# Side chains at a nanobody interface with RelE

RelE is the toxin of a bacterial toxin–antitoxin system, or addiction module. The site considered here was mostly helical, with a short loop and part of a strand alongside. All structures and outcomes below came from structure prediction, so real binding may differ.

RelE sequence: MDEWKFNITDRGKADLKSLDAEVWQRVLEKLHWFTENFGKLAPIPLGGEWRGFFKLRVGDWRIVYEINHPERIITVHAIDKRDKVYKKRR

Starting nanobody: QLQLVESGGGLVQAGGSMRLSCAASGTITNYIMGWHRQAPGKQRELVAKIFHEFDYYDDSVKGRFTISRDNTKNTVYLQMNSLKVEDTAVYYCAAYDFNDGDLDYWGQGTQVTVSS

This is the structural model for those sequences.
């Protein structure tokens, strides 16, 4: 059985610790679900400075990750607020 | 159904240390485990949470309290150092199921009293 798991970089861990308690929990719950279902999902690629990386949405937040196919590891590099331009009042 | 039983509470002098334990009736590996506390006349508030190696602390306890877990013993710990009178509360162990996030399991609580 080829199961996926995740780890988090030092930057990702710092981002995680900066979140409100409820967001911290939702991000971890989503990551757990995501790794358990990864084989059924299509990664969403990023561009620009994050070329070669992928994104996962959790509410207003974005998880930036990379994929190690040989080891079946998802590595979280950053957790930041999604583009807020379309969610602000203006 | 997961059952949680806290132990280790009691009376301690300010500046002292105490360790709480929370024994679970089953495997806790894939739960977010946490400690909450409720002081007299106050609402229950988060103290700390842990999932695998990732921990989270309320600002009021950072640097003084440490949450940890032993998955082989299905047990979560709260090491409390540099205790203050304001840490006096009933401490509850909690577990959050990842399925839908709807199910919360709570222990009965253990009293921690910090005397000056």
């Amino acid at each position: 059985m080829d199961e996926w798991k995740f780890n988090i970089t030092d930057r990702g861990k710092a981002d995680l610790k900066s979140l409100d308690a409820e967001v911290w929990q939702r991000v971890l719950e989503k990551l757990h679900w995501f790794t358990e279902n990864f084989g059924k999902l299509a990664p969403i690629p990023l561009g620009g400075e994050w070329r070669g990386f992928f994104k996962l949405r959790v509410g207003d937040w974005r998880i930036v990750y990379e994929i190690n196919h040989p080891e079946r590891i998802i590595t979280v590099h950053a957790i930041d607020k999604r583009d807020k331009v379309y969610k602000k009042r203006r | 159904q997961l059952q949680l039983v806290e132990s280790g509470g009691g009376l301690v002098q300010a500046g002292g240390s105490m360790r709480l334990s929370c024994a679970a009736s089953g495997t806790i590996t894939n739960y977010i485990m946490g400690w909450h506390r409720q002081a007299p006349g106050k609402q229950r508030e988060l103290v700390a949470k842990i999932f695998h190696e990732f921990d989270y602390y309320d600002d009021s306890v950072k640097g003084r309290f440490t949450i940890s877990r032993d998955n082989t013993k299905n047990t979560v710990y709260l090491q409390m150092n540099s205790l203050k009178v304001e840490d006096t509360a009933v401490y509850y162990c909690a577990a959050y199921d990842f399925n839908d996030g709807d199910l919360d399991y709570w222990g009965q609580g253990t009293q921690v009293t910090v005397s000056s």

Nanobody residues were numbered sequentially, without an antibody scheme. Each variant was compared with the reference, the best design up to that point.

## CDR2 and CDR3 along the helices

Glutamate in place of Asp55, with glycine in place of Phe98, was expected to hurt. Asp55 had formed a salt bridge with RelE's Lys17, and Phe98 had rested on its Glu29 and His32. The variant could not be placed reliably. Lengthening the acid or removing the ring could each have been responsible.

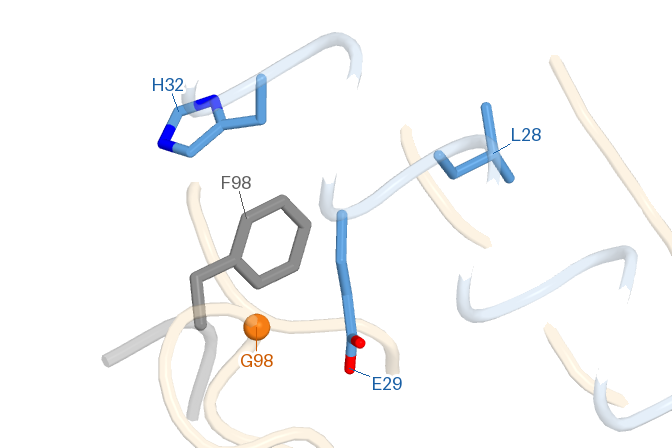
Glycine in place of Phe98, overlaid on the earlier pose near RelE's Glu29 and His32, with the old residue gray, the new one orange and the target blue. Only one of the repeated predictions is pictured each time, with dashes for its possible hydrogen bonds; a bond that most other predictions lack is treated as absent in the text.

Leucine in place of Phe51 was also predicted to hurt. The ring had packed against the target's Phe6, Leu28 and His32, and leucine left the pose uncertain. Since both side chains are hydrophobic, size or flatness probably mattered.

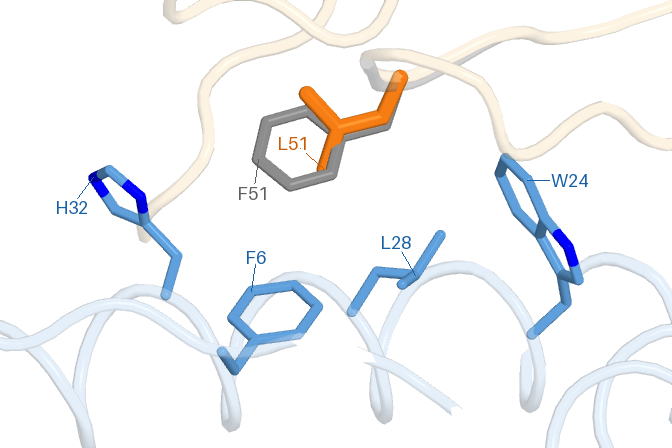
Leucine in place of Phe51, beside RelE's Phe6, Leu28 and His32.

With tryptophan in place of Tyr56 and aspartate in place of Tyr96, the expected effect was harmful. Tyr56 had hydrogen-bonded to RelE's backbone at Leu19 and Ala21 while packing on Asp20, Ala21 and Trp24. Tyr96 had lain against the target's Gln25. No dependable pose emerged, and the added bulk and added charge could not be judged separately.

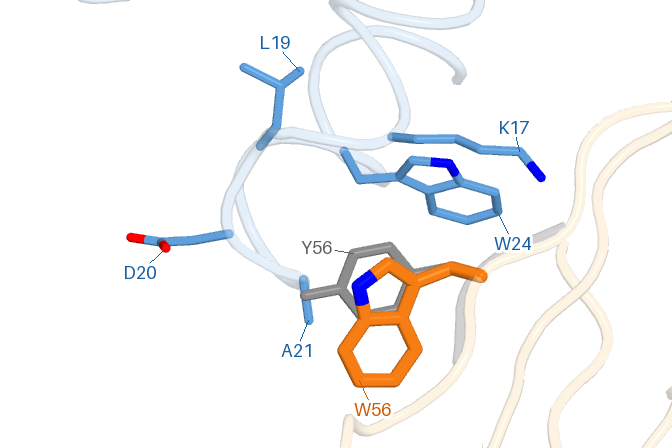
Tryptophan in place of Tyr56, overlaid on the earlier pose near RelE's Leu19, Ala21 and Trp24.

Isoleucine in place of Tyr56, on its own, was expected to hurt. Its side chain cannot make tyrosine's hydrogen bonds to the target backbone, which may explain why the pose became uncertain in this background.

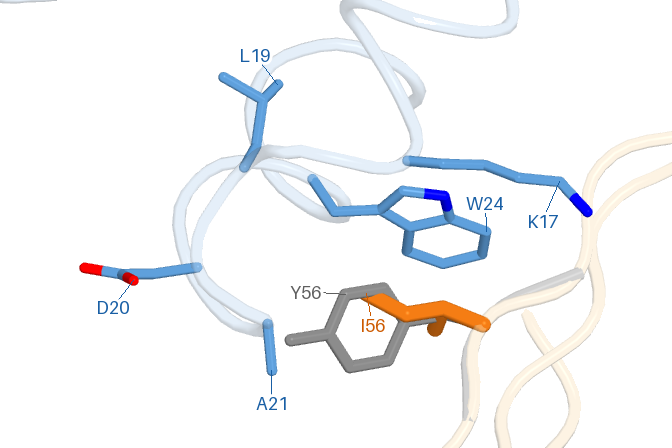
Isoleucine in place of Tyr56, overlaid on the earlier pose near RelE's Leu19, Ala21 and Trp24.

## Where the strand meets the helices

Tyrosine in place of Phe54 was expected to help greatly, and this variant became the reference. The ring still met RelE's Phe6, Ile8, Leu16 and Leu28, a hydrophobic cluster suited to an aromatic side chain, while contact with Lys13 dropped away. No hydrogen bond appeared for the new hydroxyl, so the contacts did not explain the gain.

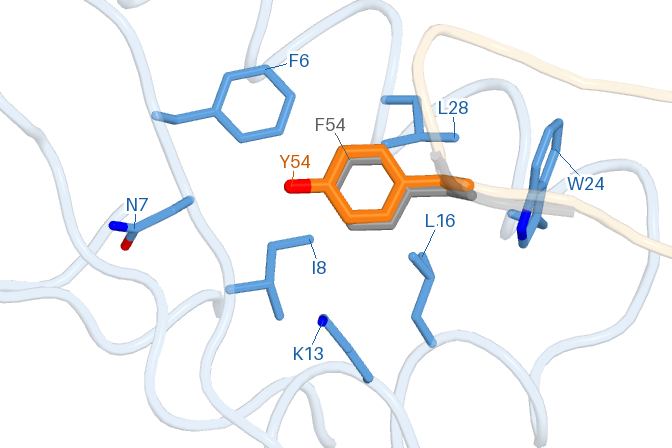
Tyrosine in place of Phe54, among RelE's Phe6, Ile8, Leu16 and Leu28.

## Around the target's Glu29 and His32

In CDR1, isoleucine in place of Asn30 and phenylalanine in place of Ile32 were together predicted to hurt badly. In the reference, Asn30 touched RelE's His32, while the nanobody's Ile32 lay against the target's Gln25 and Glu29. The variant had no reliable placement. A bulky ring may have crowded the helix, although losing the polar asparagine could also have mattered.

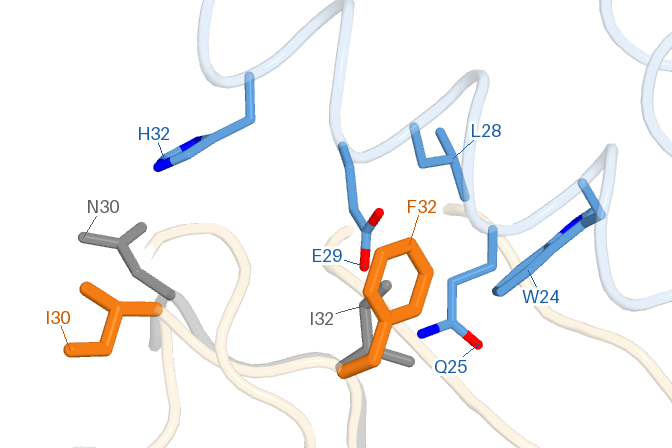
Isoleucine in place of Asn30 and phenylalanine in place of Ile32, overlaid on the earlier pose near RelE's Gln25, Glu29 and His32.

Serine in place of Asp100 was expected to make little difference and was not kept. Neither side chain held a steady contact with RelE, so this CDR3 charge seemed dispensable. The nanobody's Asn30 also lost contact with the target's His32, at no evident cost.

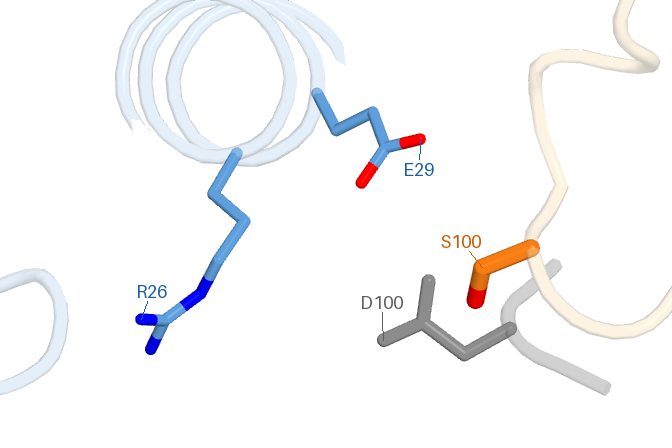
Serine in place of Asp100, with RelE's Arg26 and Glu29.

For histidine in place of Phe51, the prediction was that it would hurt. Histidine kept the contact with RelE's Leu28 but lost Phe6 and His32, and the nanobody's Asn30 also parted from His32. A smaller, more polar ring apparently suited this largely hydrophobic patch less well.

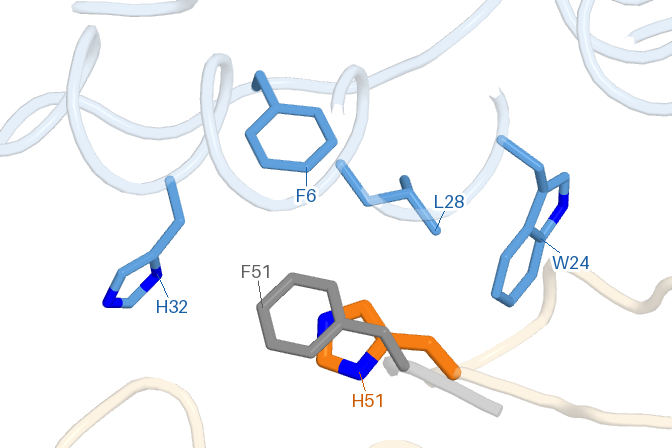
Histidine in place of Phe51, beside RelE's Phe6, Leu28 and His32.

## From the target's loop along the helical face

Threonine in place of Tyr54, combined with glutamate in place of Tyr56, was expected to hurt severely. One ring had sat in the hydrophobic cluster, and the other had lain against RelE's loop and Trp24. The pose was unresolved without them. Lost packing was a plausible cause, as was putting a negative charge near the target's Asp20.

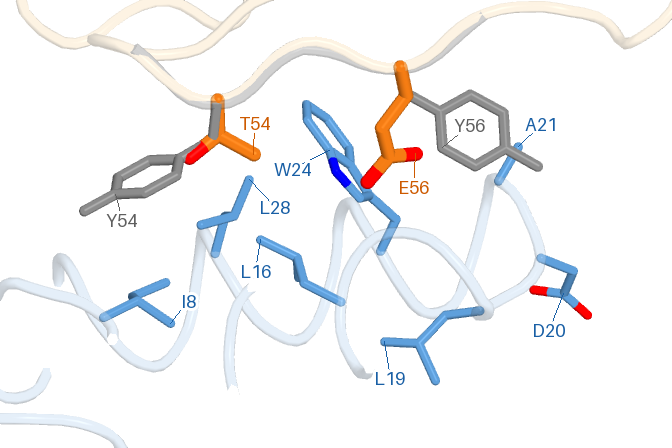
Threonine in place of Tyr54 and glutamate in place of Tyr56, overlaid on the earlier pose near RelE's Ile8, Leu16, Asp20 and Trp24.

Isoleucine in place of Tyr56 returned, now with threonine in place of Phe98. The pair was expected to help, and both entered the reference. Ile56 gave up the backbone hydrogen bonds and the contact with RelE's Asp20 but still packed on Ala21 and Trp24. Thr98 retained the contacts with the target's Glu29 and His32.

Ile56 alone had been unfavorable, but this variant also carried Tyr54 and Thr98. Its effect may therefore have depended on the rest of the interface, and neither new replacement could be credited separately.

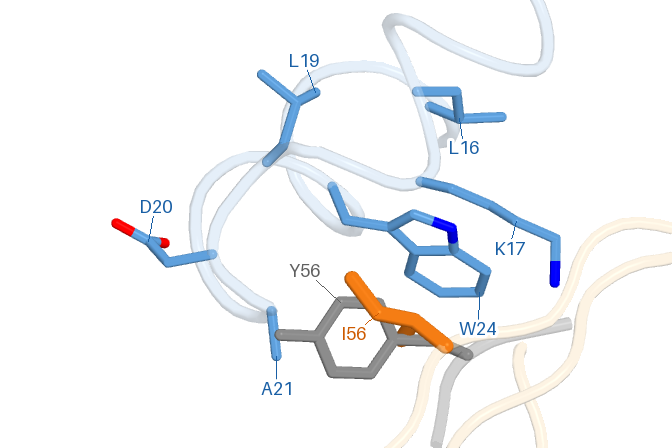
Isoleucine in place of Tyr56, beside RelE's Ala21 and Trp24.

Asparagine in place of Ile56 was predicted to hurt greatly. It reached the same target residues, Ala21 and Trp24, so the likely difference was chemical. A polar amide pays a price for leaving water, and these nonpolar surfaces probably offered little in return.

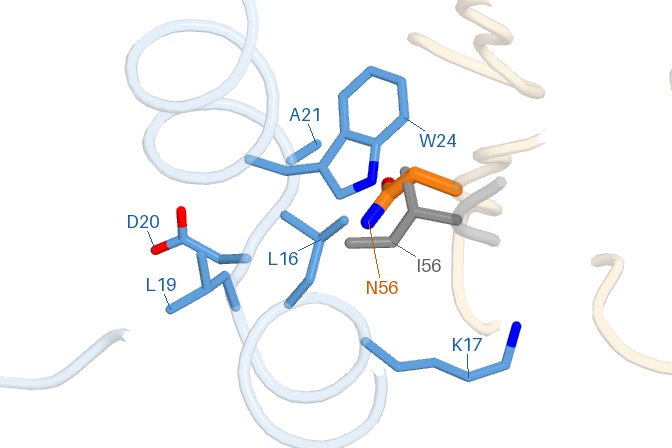
Asparagine in place of Ile56, beside RelE's Ala21 and Trp24.

With tyrosine in place of both Ile50 and Asp55, the expected harm was large. Ile50 had only grazed RelE's Trp24, whereas Asp55 had paired with its Lys17. No trustworthy pose remained. Tyrosine could not preserve the salt bridge, and a ring at position 50 might also have disturbed CDR2 itself.

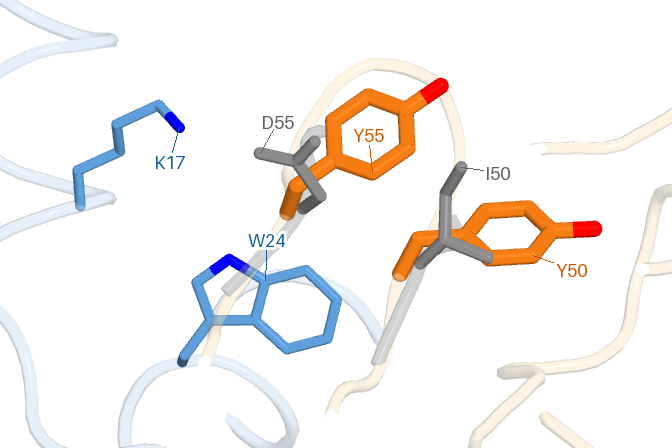
Tyrosine in place of Ile50 and Asp55, overlaid on the earlier pose near RelE's Lys17 and Trp24.

Methionine in place of Lys49, with valine in place of Phe51, was likewise expected to hurt badly. Lys49 had lain against RelE's Trp24 and hydrogen-bonded to Gln25, while Phe51 had met its Phe6, Leu28 and His32. Methionine lacks lysine's amino group and valine lacks the ring's reach, so either could have left the placement uncertain.

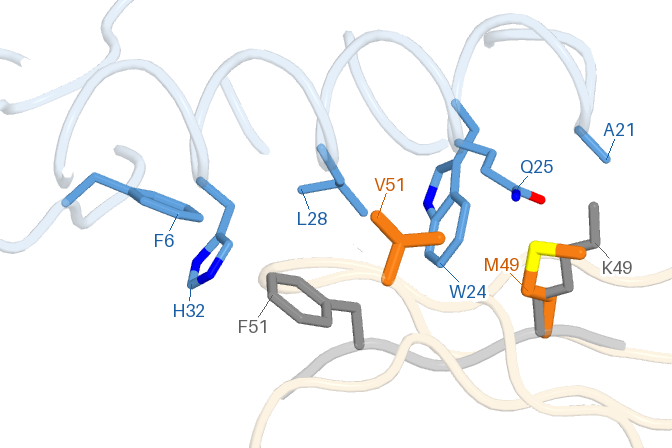
Methionine in place of Lys49 and valine in place of Phe51, overlaid on the earlier pose near RelE's Trp24, Gln25 and Leu28.

## The surface around the target's Leu28

Isoleucine in place of Thr98 and glycine in place of Asp100 were expected to help, and both were carried forward. Ile98 kept the contacts with RelE's Glu29 and His32 and added Leu28, while position 100 still had no steady partner. Elsewhere, Asn30 lost the target's His32, and Phe51 lost both Phe6 and His32. The new hydrophobic contact may have outweighed those losses, though glycine could also have helped the loop settle.

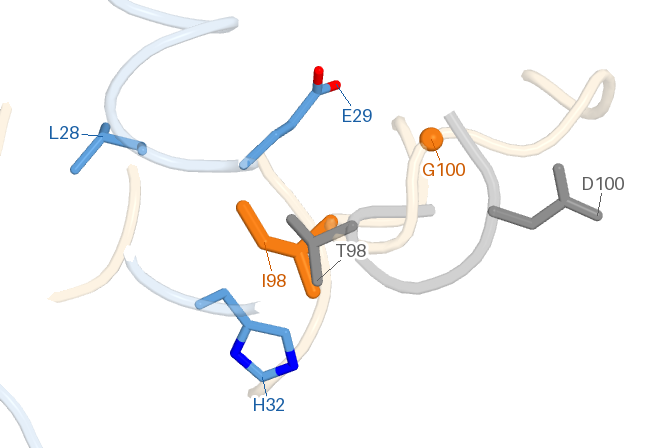
Isoleucine in place of Thr98 and glycine in place of Asp100, with RelE's Leu28, Glu29 and His32.

Proline in place of Tyr54, with arginine in place of Tyr96, was predicted to hurt severely. In this reference, Tyr54 touched RelE's Lys13 as well as the hydrophobic cluster, while Tyr96 merely brushed Gln25. The variant could not be positioned with confidence. Proline removed the ring and constrained the backbone, making it a plausible cause, but arginine's share was unknown.

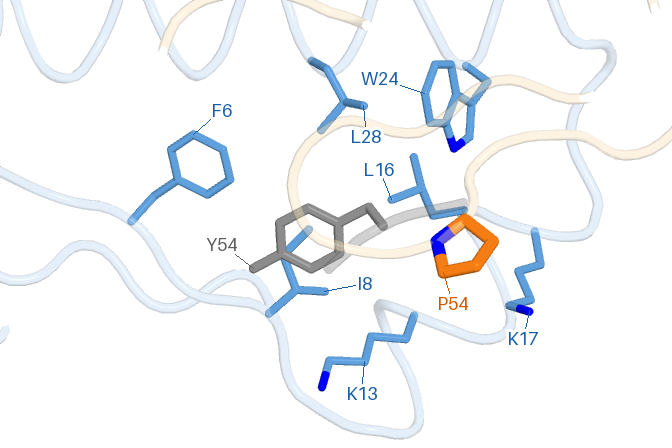
Proline in place of Tyr54, overlaid on the earlier pose near RelE's Phe6, Ile8, Lys13, Leu16 and Leu28.

Tyrosine in place of Lys49 and tryptophan in place of Tyr54 were expected to hurt greatly. The original side chains had engaged RelE's Trp24, Gln25 and hydrophobic cluster, and the bulkier pair gave no reliable pose. Crowding or loss of lysine's hydrogen bond could have accounted for this.

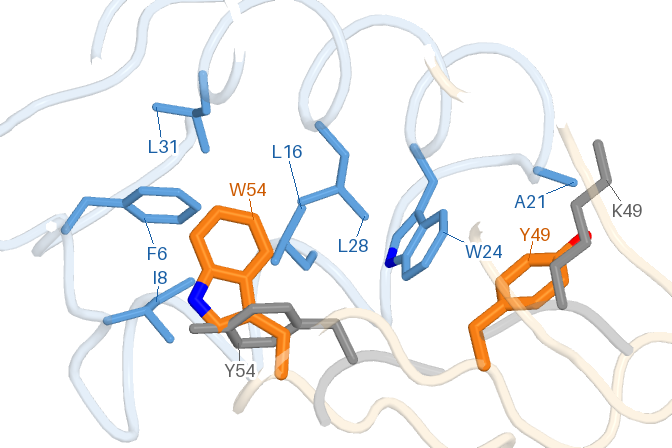
Tyrosine in place of Lys49 and tryptophan in place of Tyr54, with RelE's Phe6, Ile8, Leu16, Trp24 and Leu28.

## The whole interface

The best design carried Tyr54, Ile56, Ile98 and Gly100. It was predicted to be far better than the start, with a confidently modelled interface.

Final nanobody: QLQLVESGGGLVQAGGSMRLSCAASGTITNYIMGWHRQAPGKQRELVAKIFHEYDIYDDSVKGRFTISRDNTKNTVYLQMNSLKVEDTAVYYCAAYDINGGDLDYWGQGTQVTVSS

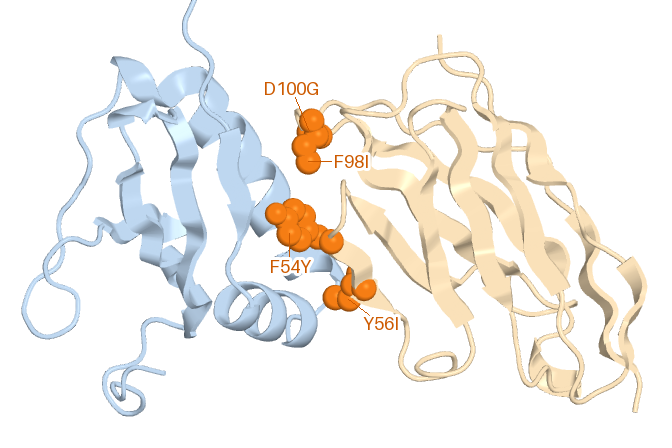
The final complex, with RelE pale blue, the nanobody pale orange and side chains that differ from the start as orange spheres.

The predictions favored tyrosine at binder position 54, set against RelE's Phe6, Ile8, Leu16 and Leu28. This was the only replacement expected to help on its own. Phenylalanine was preferred to leucine or histidine at 51. In the favored combination, isoleucines at 32, 56 and 98 covered the target's helical face from Ala21 to His32. Lys49 supplied a hydrogen bond to RelE's Gln25 and Asp55 a salt bridge to its Lys17, although neither was ever replaced alone.

The clearest thing to avoid was a small polar side chain such as asparagine at 56. The predictions also disfavored paired replacements that removed or enlarged the ring at 54, gave up Lys49 or Asp55, or put a large ring at 32 or 50. Overall, they favored closely fitted hydrophobic side chains with those polar contacts preserved.